Q: The target is a TonB C-terminal domain-containing protein from an unclassified Flavobacterium.

Target sequence: MKNLLLSLSLLLSLTALSQEKGIETEIANASFQTVPETDNTIYNTPELRPEFPGGITAFLQFVSTRFVTPATTEAINGNLLVTFVIEKDGTLTDIKVLRDLGFGTGQEAVRVLQQSPKWKAGIQNGRPVRTRFSLPIRIVTTPDTPAETGK

Starting binder: MSEEYYKALFKNVNGMPERAENMTKEELREAIRIAKKGGGDPLYEQAATILEVYLEEKEEAEQ

A: All structures and binding outcomes here are computed, not measured.

Q: What happens with the binder mutations N12L, G15N and L43Q?

A: This candidate underperforms the starting design in silico. It makes loop position 12 hydrophobic, enlarges a glycine in helix 2 and makes position 43 in helix 4 polar. Neither design docks convincingly, so contacts cannot explain the difference.

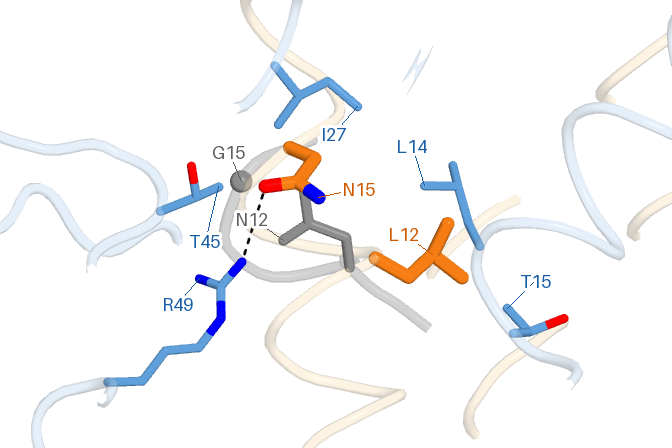
N12L and G15N near target L14, T15, I27, T45 and R49, with the old binder laid onto the new pose, old side chains gray, new ones orange and target residues blue. These views use one predicted model apiece and draw its polar contacts as dashes; the discussion ignores those that don't recur across predictions.

Q: What about I50M, in helix 4?

A: It ranks lower than the start. A branched hydrophobic side chain becomes a more flexible one, but the binder's placement stays uncertain, and so does the cause.

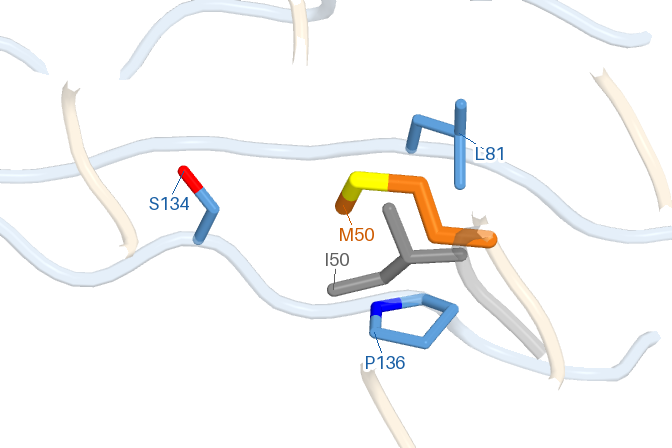
I50M beside target L81, S134 and P136.

Q: And K11R, N12R and Y54F together?

A: Predicted binding is reduced. Helix 1 keeps its positive charge, the following loop gains one, and helix 4 loses a hydroxyl. No reliable pose emerges to separate their effects.

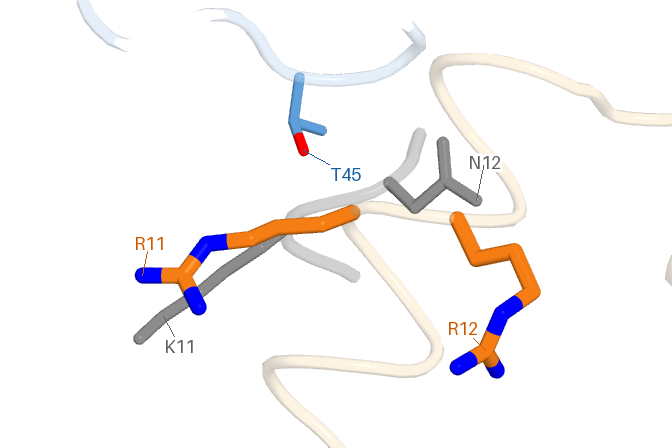
K11R and N12R near target T45, with the old binder laid onto the new pose.

Q: How does P17V fare?

A: It underperforms the start. Valine frees the helix 2 backbone from proline's ring, but there are no trustworthy contacts to interpret.

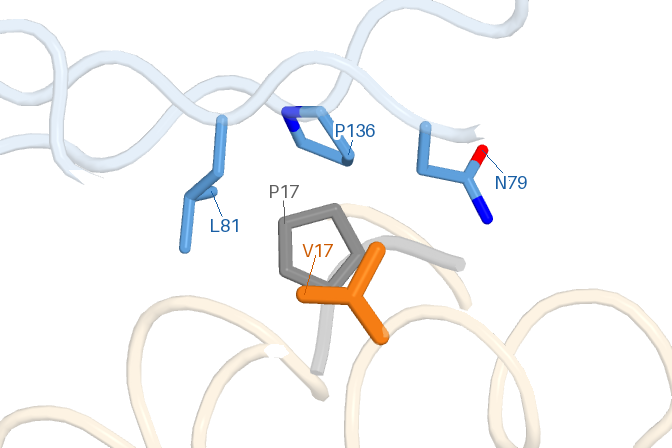
P17V near target N79, L81 and P136, with the old binder laid onto the new pose.

Q: What does Y54W do?

A: It is predicted to be damaging. The larger aromatic ring on helix 4 leaves the docking unresolved.

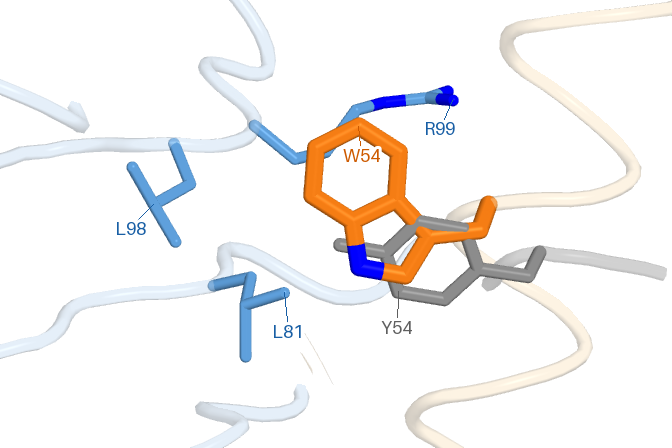
Y54W beside target L81, L98 and R99.

Q: And K36E, in helix 3?

A: Predicted binding is essentially unchanged. Reversing this charge does not settle the binder into place, and the start remains the incumbent.

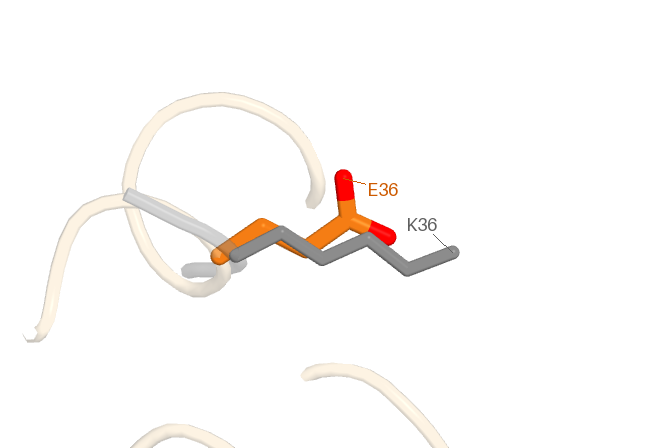
K36E, with no target residue close enough to be drawn.

Q: What comes of E57Y?

A: The candidate ranks lower. An aromatic replaces an acid on helix 4, and with both poses doubtful the reason is unclear.

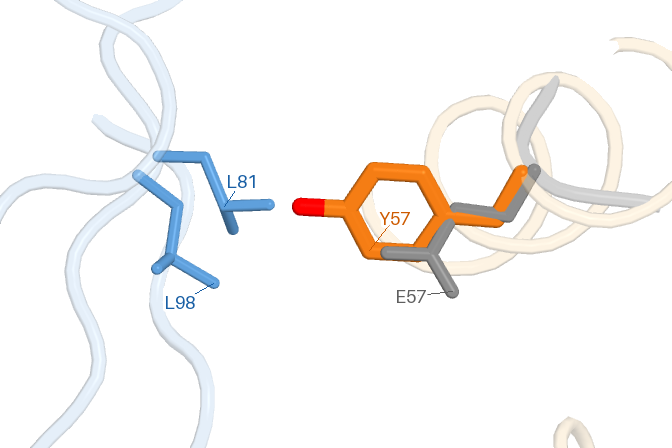
E57Y near target L81 and L98, with the old binder laid onto the new pose.

Q: How about P17F, E21Q and L43E?

A: They underperform in silico. Helix 2 gains a bulky ring and loses a charge, while helix 4 gains an acid. Again there is no dependable interface to explain it.

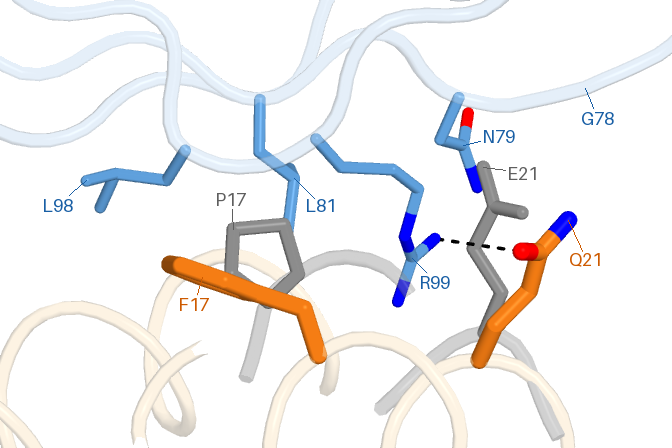
P17F and E21Q near target N79, L81, L98 and R99, with the old binder laid onto the new pose.

Q: What happens with Q46R?

A: Predicted binding is greatly improved, and this becomes the incumbent. The binder now has a well-defined pose against the target's strands. R46, in helix 4, lies against target F133 and P136 and hydrogen-bonds to the backbone of target S134. Arginine reaches farther than glutamine, which plausibly lets it cover those rings while donating a bond to an exposed carbonyl.

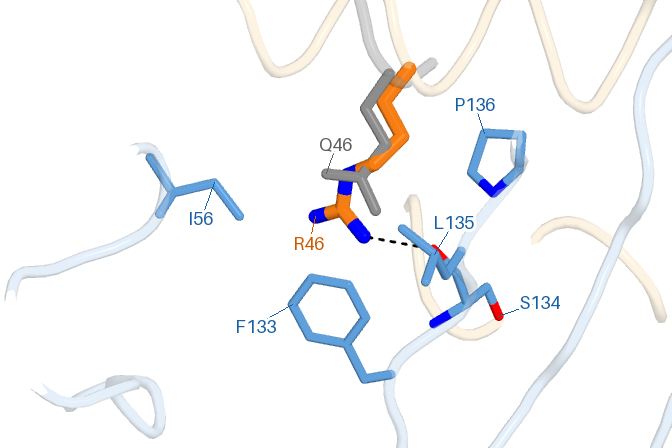
Q46R with target F133, S134, L135 and P136.

Q: And N14P, R46P and T49N on that background?

A: The modelled interface deteriorates sharply, and the pose becomes unreliable. In the incumbent, N14 of helix 2 rests on target R132 and F133 and hydrogen-bonds to the backbones of R132 and S134, using its own backbone too. T49 of helix 4 contacts target N79 and P136. Proline cannot donate the bonds of N14 or R46 and may distort helix 4, though no mutation can be blamed individually.

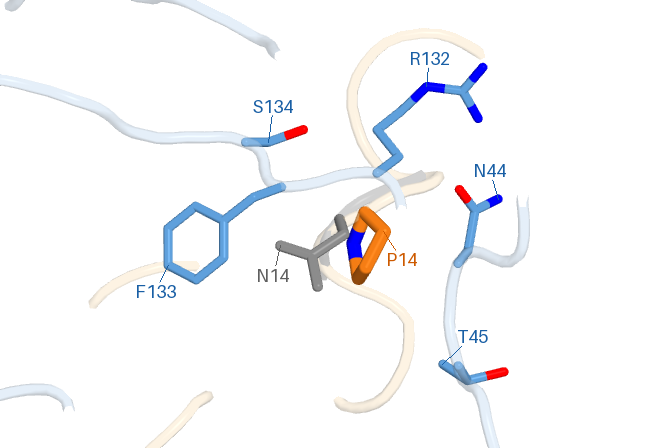
N14P near target R132, F133 and S134, with the variant laid onto the earlier design's pose.

Q: What about P17T alone?

A: It ranks far lower, with no convincing docking. Binder P17 sits against target L81, L98 and S134. Its compact, nonpolar ring probably suits those leucines better than threonine's hydroxyl. Since valine also underperformed in the starting design, proline's shape or rigidity may matter as well.

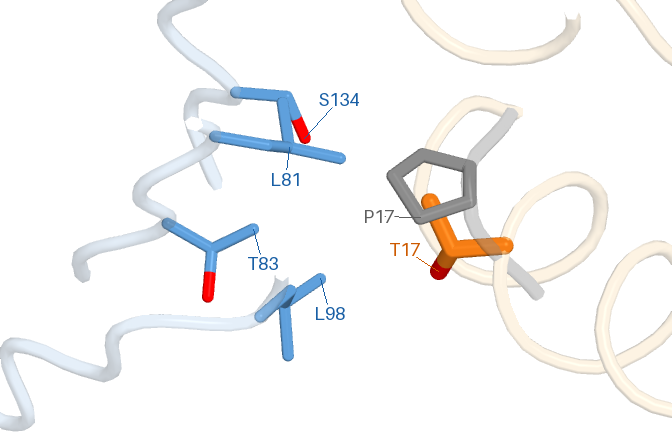
P17T with target L81, T83, L98 and S134.

Q: How do N12H, R46F and Y54I fare?

A: They are predicted to be highly damaging, and the defined pose is lost. Binder N12 only grazes target loop residues N44 and T45, while Y54 leans on target L81. Phenylalanine cannot make R46's hydrogen bond, a plausible cause that this combination does not isolate.

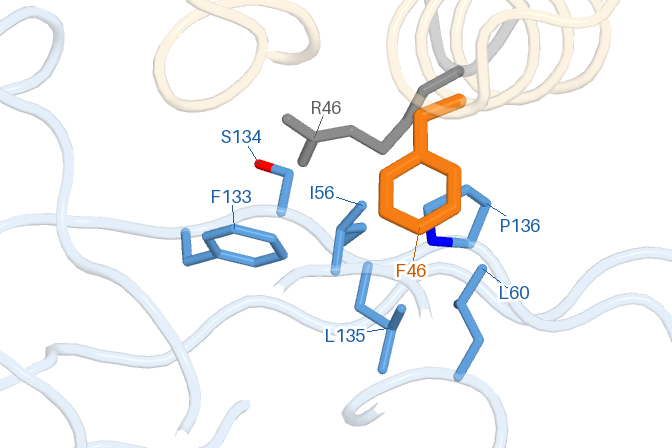
R46F with target F133, S134, L135 and P136.

Q: And V13L, N14L and P17R, all in helix 2?

A: Predicted binding is strongly reduced, and placement again becomes uncertain. Binder V13 only brushes target S134. Leucine at 14 has no side-chain amide for bonding to the target's backbone, and arginine at 17 brings bulk and charge to the target's leucines. Either could contribute.

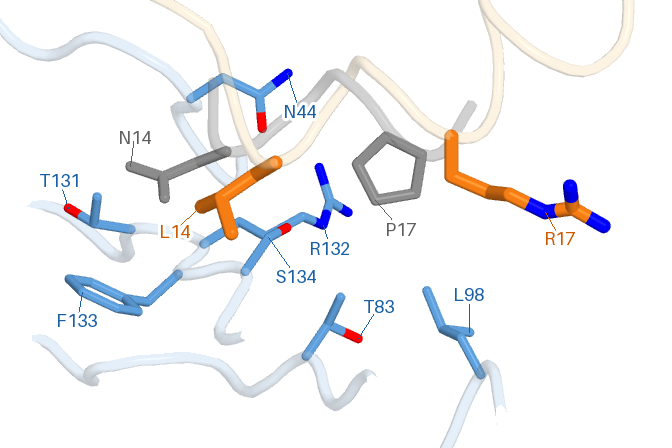
N14L and P17R near target L98, R132, F133 and S134, with the variant laid onto the earlier design's pose.

Q: What does E57M do?

A: It outperforms the incumbent in silico and replaces it. Both glutamate and methionine lie against target R99, and binder V53 now gains contact with target L81. Methionine may suit the hydrocarbon stretch of R99 and let helix 4 settle closer. Tyrosine underperformed here in the starting design, so removing the charge may not be enough.

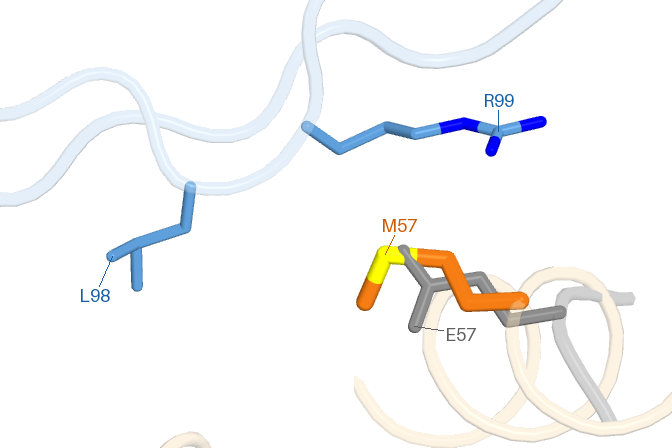
E57M beside target L98 and R99.

Q: How about K11A?

A: The candidate ranks far lower. Lysine and alanine alike only skim target T45 from helix 1, so local contacts explain little. Elsewhere, binder R46 loses its hydrogen bond to the backbone of target S134, suggesting that K11 supports the binding geometry indirectly.

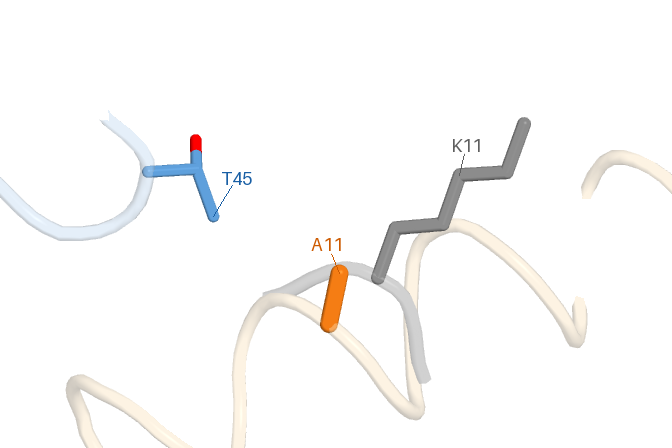
K11A near target T45.

Q: And M16L, K36R and Y54I?

A: The modelled interface improves, making this the incumbent. Positions 16 in helix 2 and 36 in helix 3 have no persistent target contact before or after, and I54 touches target L81 more lightly than tyrosine did. The contacts do not explain the gain, and no single mutation earns the credit. Evidently Y54I, also in an earlier lower-ranking candidate, can be accommodated.

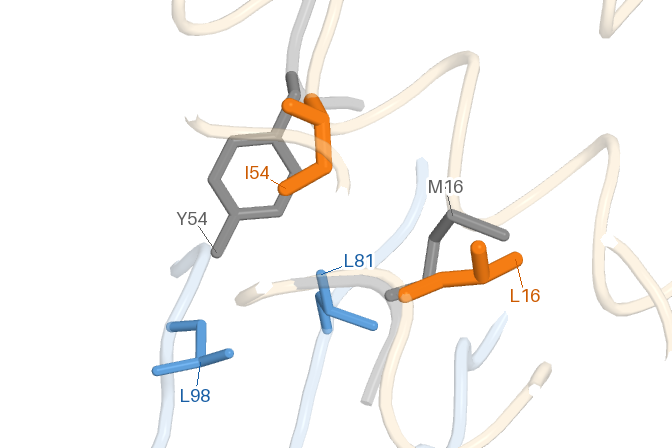
Y54I and M16L, with target L81 and L98.

Q: Which design ranks highest overall?

A: This last one, carrying M16L, K36R, Q46R, Y54I and E57M. It ranks far above the start, with a confidently predicted interface.

Final binder: MSEEYYKALFKNVNGLPERAENMTKEELREAIRIARKGGGDPLYERAATILEVILEMKEEAEQ

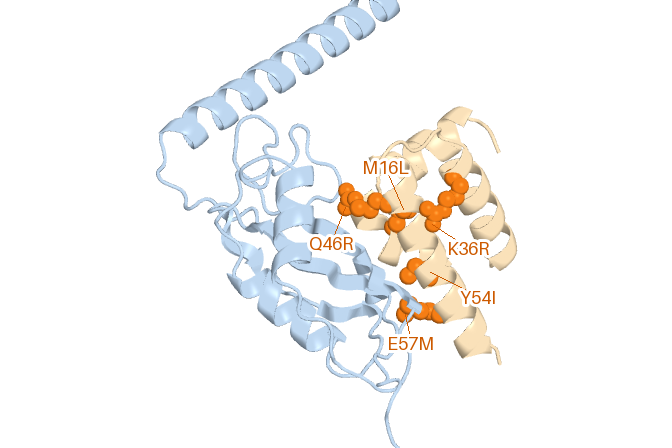
The whole final complex, with the target pale blue, the binder pale orange and side chains that differ from the start as orange spheres.

Q: What does this target want from a binder?

A: The predictions favor helices 2 and 4 lying against the target's strands, with hydrogen bonds to exposed backbone. Binder R46 supplies a long donor that reaches target S134 while covering F133 and P136. N14 supplies a small amide that also bonds to S134, beside R132 and F133.

Around these, they favor compact, largely nonpolar side chains: binder P17 against target L98 and S134, T49 against N79 and P136, I50 against L81, S134 and P136, and V53 against N79, L81 and R99. Target R99 also takes flexible, hydrophobic M57 alongside it and salt bridges from binder E56 and E60. Of these positions, 53, 56 and 60 are never varied.

The predictions disfavor replacing P17 or trimming K11 to alanine, despite its slight contact. They also disfavor side chains that cannot hydrogen-bond at 14 and 46, although that evidence comes only from combined mutations.